# Nanobody substitutions against an ERCC4 domain-containing protein

The target, an ERCC4 domain-containing protein or one domain of it: MLLISKKKGAMTNKYTVIQDTREQDGWFFSPYDRCEGMEVATMNTGDYTIKGYEEVVCIERKASVSELAMNLGRKKGPFQNEMERMKSFPFSFLILEFDMEHLLKYPEGSRVPNKSRSKVKVTGKYLLKCLMEFQIWYETKILFCGNKQNAFLVCNSIFKRLAELFNEESDDKKGYDRLDF

The starting nanobody: EVQVVESGGGLVQPGGSLRLSCAASGFSSTKRITLMAWYRQAPGNQHERVAIILKRGMAFYRDSVKGRFTISRDNAKNTGYLQMNSLKSEDTAVYYCATVIFDIEDARDTKRYWGQGTQVTVSS

In silico complex, binder last:
Amino acid sequence: MLLISKKKGAMTNKYTVIQDTREQDGWFFSPYDRCEGMEVATMNTGDYTIKGYEEVVCIERKASVSELAMNLGRKKGPFQNEMERMKSFPFSFLILEFDMEHLLKYPEGSRVPNKSRSKVKVTGKYLLKCLMEFQIWYETKILFCGNKQNAFLVCNSIFKRLAELFNEESDDKKGYDRLDF
Amino acid sequence: EVQVVESGGGLVQPGGSLRLSCAASGFSSTKRITLMAWYRQAPGNQHERVAIILKRGMAFYRDSVKGRFTISRDNAKNTGYLQMNSLKSEDTAVYYCATVIFDIEDARDTKRYWGQGTQVTVSS
Repeated sequence: MLLISKKKGAMTNKYTVIQDTREQDGWFFSPYDRCEGMEVATMNTGDYTIKGYEEVVCIERKASVSELAMNLGRKKGPFQNEMERMKSFPFSFLILEFDMEHLLKYPEGSRVPNKSRSKVKVTGKYLLKCLMEFQIWYETKILFCGNKQNAFLVCNSIFKRLAELFNEESDDKKGYDRLDF
Repeated sequence: EVQVVESGGGLVQPGGSLRLSCAASGFSSTKRITLMAWYRQAPGNQHERVAIILKRGMAFYRDSVKGRFTISRDNAKNTGYLQMNSLKSEDTAVYYCATVIFDIEDARDTKRYWGQGTQVTVSS
């Protein structure tokens, strides 16, 4: 009886990650602690989600400022359509494997040729503007994680907190500090 | 096995109300319903999410139904509800209940189950 109770409490917060079939050089979620591992499946929107919650949780990963800049070029494109679709998810995140400093330096250190830079209006300032517009208009949560390893840790922490939210018994807002009692 | 059964659909005039029910049954004592959701599909359209309710009662709504629809659930009865008020012709659709059921002994056995649908028709 006691062992069953301890097992139930520990097991209720577990999750399985789904990685989109098109994700390249992404994160690896091995079985450990509350994570039961990762499965690969075609996803309509985003790069990662939690199995069973594919219409609730959406994680979009950007590995570099150059990747983001390509998505946000001088014209609207597939990336803006992706952000529009992400708006329909209760929990949507854009997780960046770079920090603000890397973003603001763009196109410094990129492969953009010097003569092409005068024809391209995509700069670090423009990228920041677009990200803030997305946060305001699409309510997607944007996280500058600095590097790939920290982005993975942040994503895994998000999944742990969501698994708690999804699988805990209804506790009548006991976990909400807003009541101040 | 697992069954999800909707009820409460029907014909109603614009401005009217309907209450949909979604009852889930046929699963073992180690399984838990972690979320319940309502989707709808009008002829020629894709499914669209209408509302979601989590085990703890947190709810999310499609923008077009906010303030008019209320989702709720009774965890003891494994039943969810969609109260639809101020109905409009554009709400006409087949409404589907979905439940996500989690096994506390093996979370890899998390599955989504759909009901057969209930017709809601809003017309004068």

## The site

The site consists mostly of target loops. Binder residues T34, L35, L54, M58 and F60 cover a largely nonpolar surface formed by target Y53, V56, P90, F91, L165 and F166. Glutamates flank it: the binder's CDR2 loop faces target E168 and E169, while CDR3 reaches target E36 and E55.

Numbering runs sequentially along each chain, without an antibody scheme, and all substitutions are in the binder. Every structure and outcome here is computed, and nothing has been measured. Each round modifies the working design, meaning the best-ranked sequence so far.

## Round 1: V100Y

V100Y gives a predicted gain and enters the working design. The CDR3 valine rests against target G52 and Y53, whereas tyrosine only grazes target G52 and E55. The benefit may be indirect, since binder T34 now reaches target F166 and binder T110 meets target Y53.

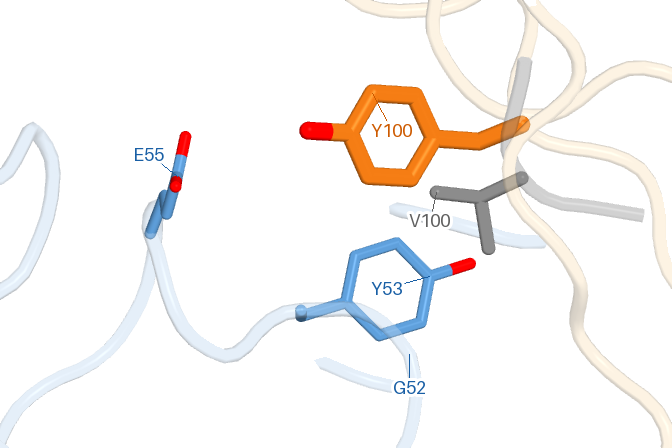
V100Y beside target G52, Y53 and E55, with the old side chain gray, the new one orange and target residues blue. Only one of the repeated predictions is pictured each time, with dashes for its possible hydrogen bonds; the discussion ignores those that don't recur across predictions.

## Round 2: F60M + F102L + R108H

F60M + F102L + R108H ranks far worse, and the model finds no reliable binding arrangement. In the working design, F60 covers target P90 and F91, F102 meets target T12 and N167, and R108 forms a salt bridge with target E36. Losing aromatic surface or the charge pair could be responsible.

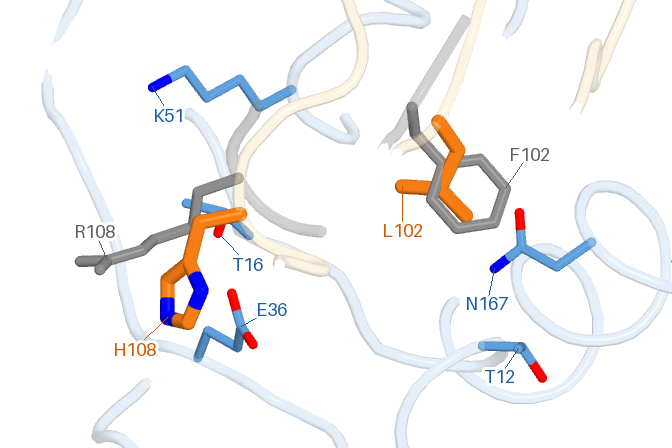
R108H and F102L near target T12, T16, E36, K51 and N167.

## Round 3: T34Q + F60Y + R108N

With T34Q + F60Y + R108N, the modelled interaction gets much weaker. T34 in CDR1 normally hydrogen-bonds to target Y53, and the longer glutamine may not fit there. Tyrosine adds a hydroxyl to the nonpolar contact at 60, and asparagine removes the charge at 108. The variant's placement is too uncertain to identify a cause.

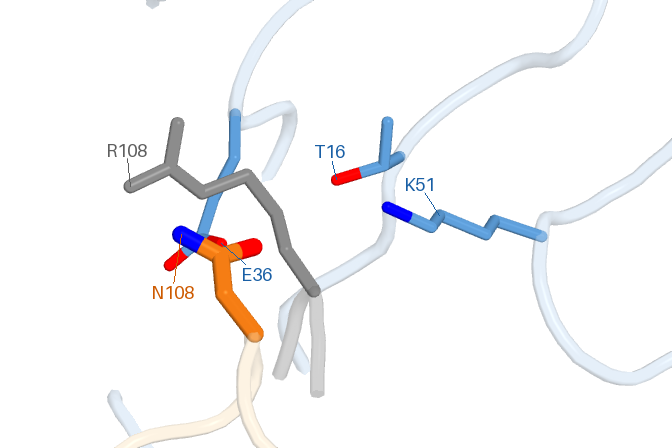
R108N near target T16, E36 and K51.

## Round 4: A107Y + T110F + R112H

A107Y + T110F + R112H is predicted to destabilize the complex. The new CDR3 rings keep the old neighbours, target K14 for position 107 and target G52 and Y53 for 110, and Y107 also reaches target E36. H112, however, trades a salt bridge with target E55 for a hydrogen bond to the backbone of target G52, plausibly a poor exchange.

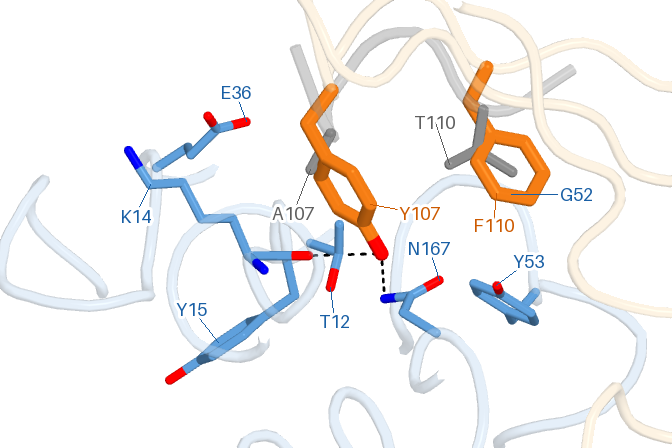
A107Y and T110F among target K14, E36, G52 and Y53.

## Round 5: I52L + L54W + F102S

I52L + L54W + F102S brings a large predicted loss, with no dependable structure. Beforehand, I52 touches target P90, and L54 nestles among target F91, L165 and F166. Tryptophan may crowd that space, while leucine changes the branching at 52 and serine removes the ring at 102.

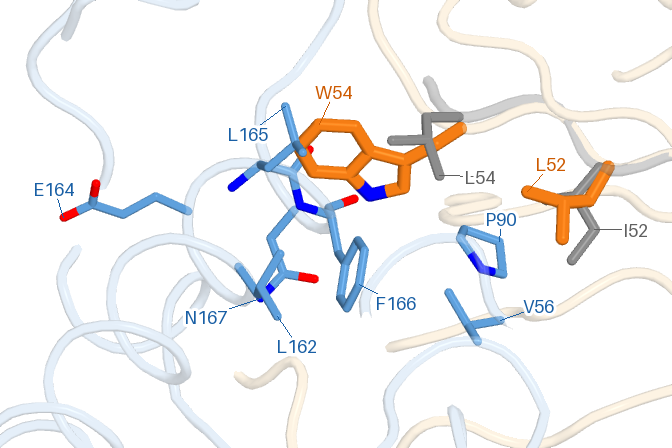
L54W and I52L near target V56, P90, L165 and F166.

## Round 6: R56V + F60L + Y100L

R56V + F60L + Y100L is far less likely to bind, by the model, which cannot settle on a placement. Valine cannot keep R56's salt bridge to target E168, and leucine offers target P90 and F91 no flat ring. Y100L also replaces the tyrosine favored in round 1, so several explanations remain open.

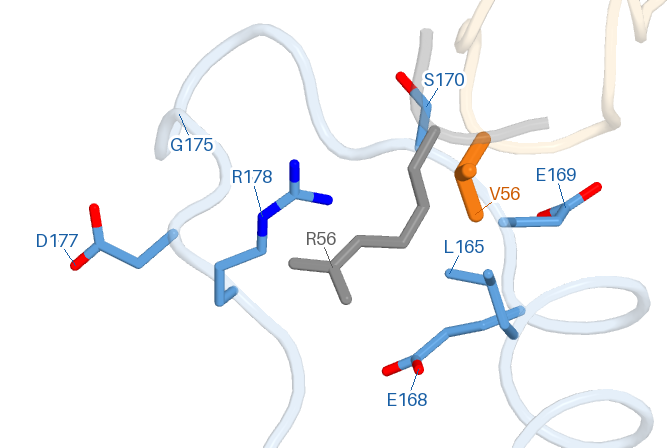
R56V near target L165, E168 and E169.

## Round 7: K55R + R56G + R108S

K55R + R56G + R108S ranks about the same and is not carried forward. R55 lies against target E168 as lysine does, while glycine gives up the salt bridge to it. S108 replaces the charge pair with target E36 by a hydrogen bond and touches target Y15. Those salt bridges appear dispensable in this combination.

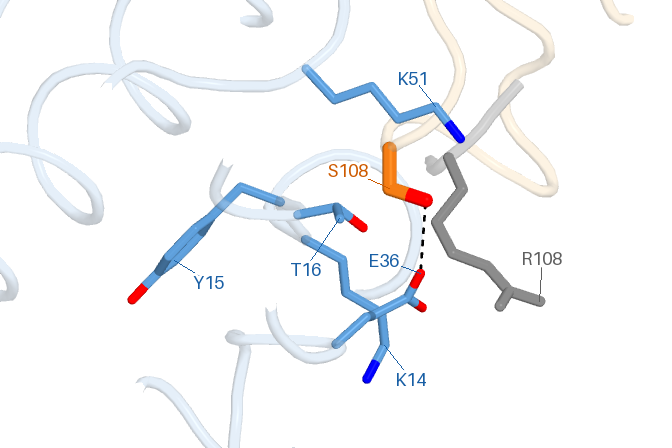
R108S beside target Y15, T16, E36 and K51.

## Round 8: K55Q + R56W + R108D

A large predicted loss follows K55Q + R56W + R108D, and the binder's position becomes uncertain. The set removes positive charge near target E168 and puts a carboxylate at the position facing target E36. Repulsion is a reasonable inference, though tryptophan's bulk could also matter.

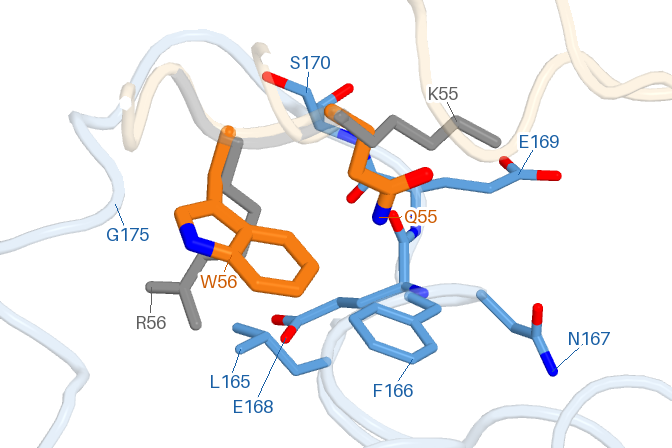
R56W and K55Q near target F166, E168 and E169.

## Round 9: R56N + R108S + T110Y

R56N + R108S + T110Y ranks far worse. The binder shifts, with N56 hydrogen-bonding to the backbone of target L165 and F166, and Y110 to target E54. Against that, the salt bridges at 56 and 108 disappear, as do the backbone hydrogen bonds from 108. T34 also loses its bond to target Y53, and L54 leaves target L165. The new contacts apparently fail to compensate.

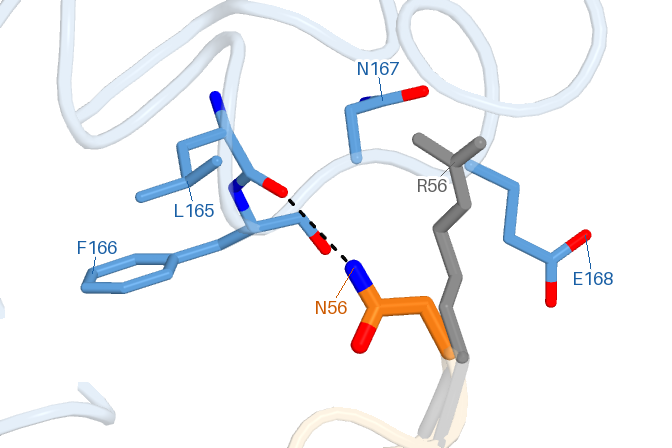
R56N beside target L165, F166, N167 and E168.

## Round 10: R108F + T110I + R112H

R108F + T110I + R112H is predicted to destabilize the complex severely, leaving no trustworthy arrangement. It removes the CDR3 arginines that pair with target E36 and E55, and enlarges the side chain against target G52 and Y53. A greasier, less positive loop probably suits this acidic edge poorly.

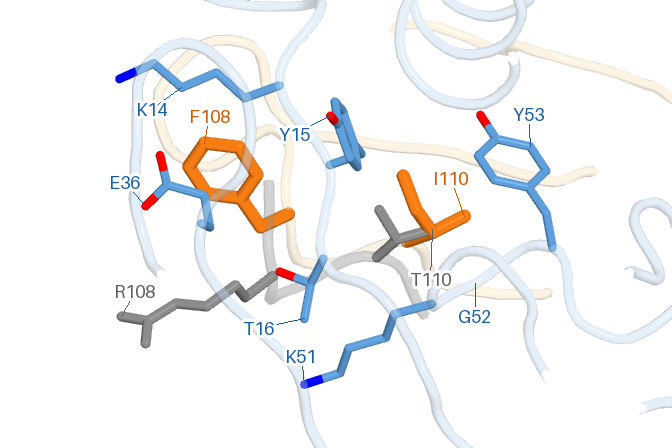
R108F and T110I near target E36, K51, G52 and Y53.

## Round 11: R56S

R56S alone makes the modelled interaction much weaker. Serine cannot form the salt bridge to target E168, and no convincing complex emerges. Yet glycine loses that bridge in round 7 without a net penalty, so the contacts do not fully explain this result.

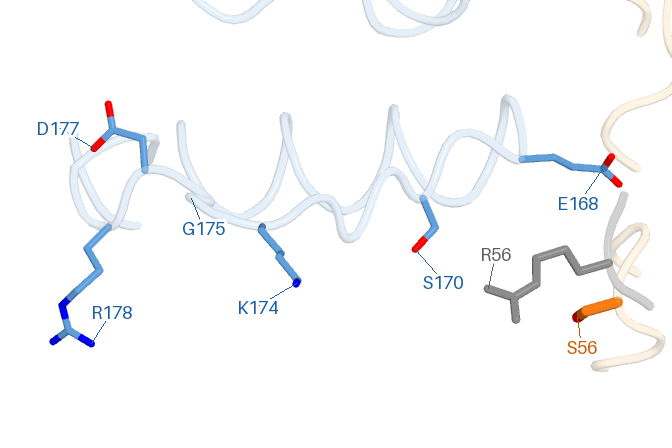
R56S near target E168 and S170.

## Round 12: K55R + R56G + R112Y

K55R + R56G + R112Y ranks worse. G56 loses the salt bridge to target E168, and Y112 only brushes target E55, arginine's former partner. New bridges form from R55 to target E169 and from framework R49 to target E55. Comparison with round 7 casts suspicion on R112Y, although the variants also differ at 108.

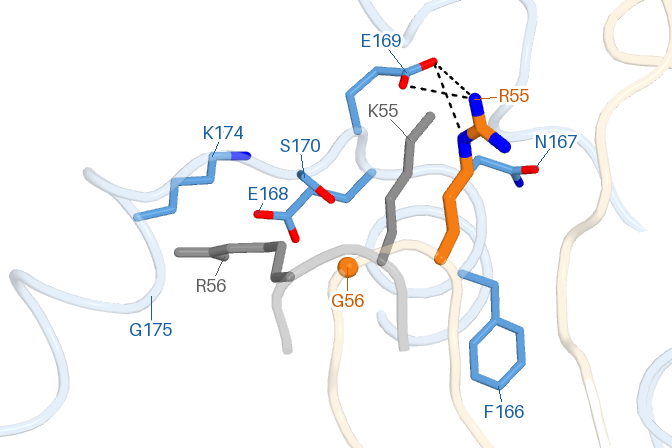
R56G and K55R near target E168, E169 and S170.

## Round 13: R56N + Y100V + D106S

R56N + Y100V + D106S is predicted to stabilize the complex and becomes the working design. N56 exchanges the salt bridge to target E168 for side-chain and backbone hydrogen bonds. The restored V100 again lies against target G52 and Y53. S106 removes a negative charge near target E36, probably easing repulsion, and R112 gains a bridge to target E54. No single substitution can take the credit.

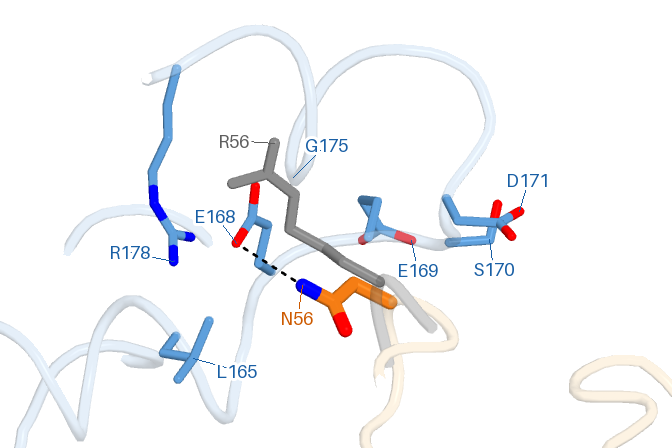
R56N near target L165, E168 and S170.

## Round 14: E105Y

E105Y leaves the ranking essentially unchanged, so E105 stays. The CDR3 glutamate scarcely reaches target E36, while tyrosine leans on target M11. That added contact brings no evident predicted benefit.

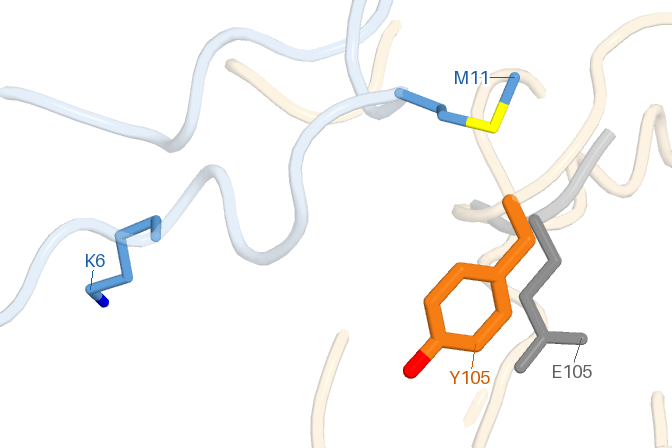
E105Y near target K6 and M11.

## Round 15: N56I

N56I ranks level with the working design and is not kept. Isoleucine loses the hydrogen bonds to target E168 but rests against it and target L165. Nonpolar contact may offset the lost polar bonds.

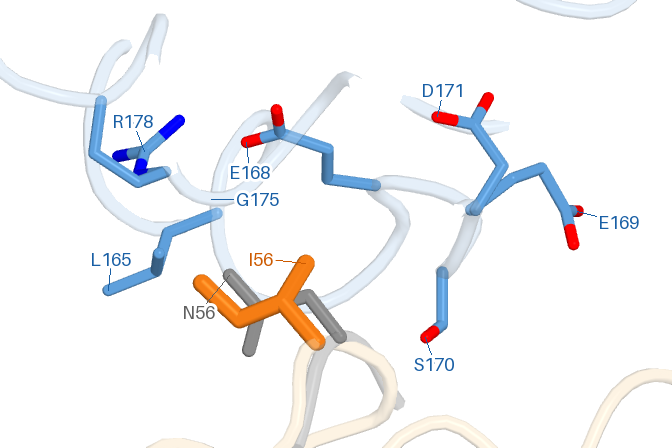
N56I beside target L165 and E168.

## Round 16: M58Y

M58Y produces a large predicted loss. The CDR2 methionine only skims target L165, and tyrosine touches it more fully, so the contacts offer no explanation. A rigid ring may be harder to accommodate than a flexible chain.

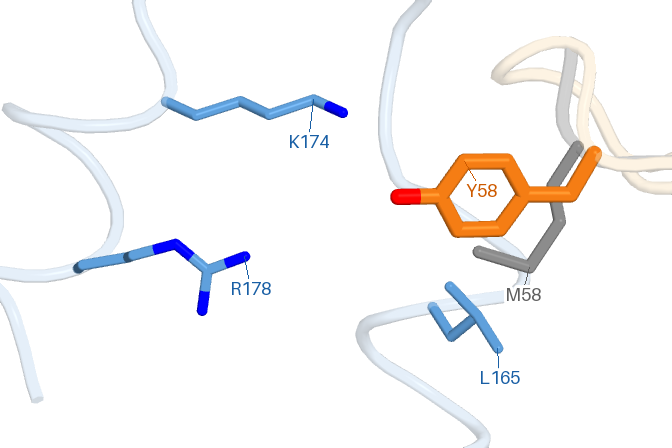
M58Y near target L165, K174 and R178.

## Round 17: K55R + F102A + R108N

With K55R + F102A + R108N, the modelled interaction gets stronger, and all three are kept. N108 hydrogen-bonds to target T16 while retaining backbone bonds to target E36 and K51. R55 gives up lysine's salt bridge to target E169, and A102 leaves target T12 and N167. The binder shifts, bringing R32 against target M11 and I52 against target E55, while T34 loses its hydrogen bond to target Y53. Smaller CDR3 side chains may permit a better overall fit, but their effects are not isolated.

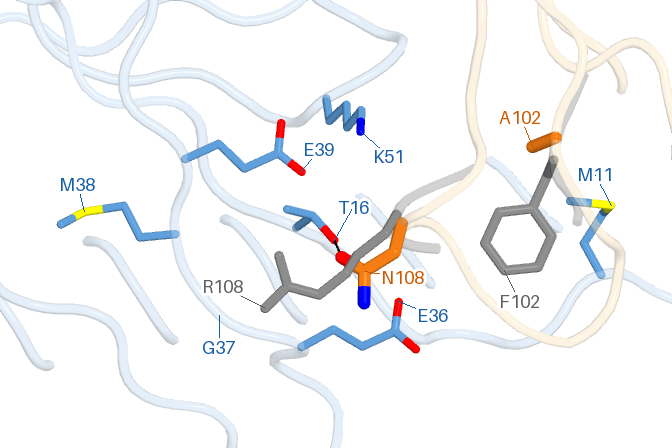
R108N and F102A near target M11, T16, E36 and K51.

## The final design

The best design carries K55R + R56N + F102A + D106S + R108N and ranks far better than the start.

Its sequence: EVQVVESGGGLVQPGGSLRLSCAASGFSSTKRITLMAWYRQAPGNQHERVAIILRNGMAFYRDSVKGRFTISRDNAKNTGYLQMNSLKSEDTAVYYCATVIADIESANDTKRYWGQGTQVTVSS

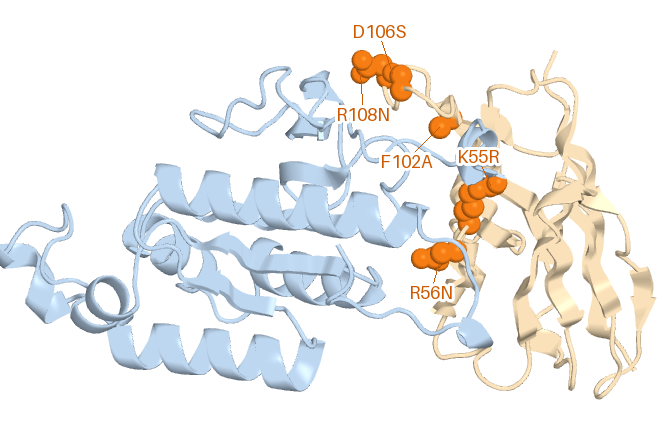
The whole final complex, with the target pale blue, the binder pale orange and side chains that differ from the start as orange spheres.

## What this target wants from a binder

The predictions favor a nonpolar CDR2 face: I52 against target V56, L54 against target Y53 and F166, M58 against target L165, and F60 over target P90 and F91. Tyrosine at 58 is strongly disfavored on its own. Changes at 52, 54 and 60 also accompany large predicted losses, though only combinations test them.

In CDR3, the model favors R112 paired with target E54 and E55, and a compact T110. Every variant replacing either ranks worse. Near target E36 it prefers the neutral, polar S106 and N108 in their final context, so acidic residues there are best avoided.

Position 56 depends on its surroundings. Asparagine and isoleucine rank alike beside target E168, whereas replacing arginine with serine alone is strongly disfavored. R56N and R108N each appear in both predicted gains and large predicted losses, so each should be judged together with the substitutions that accompany it.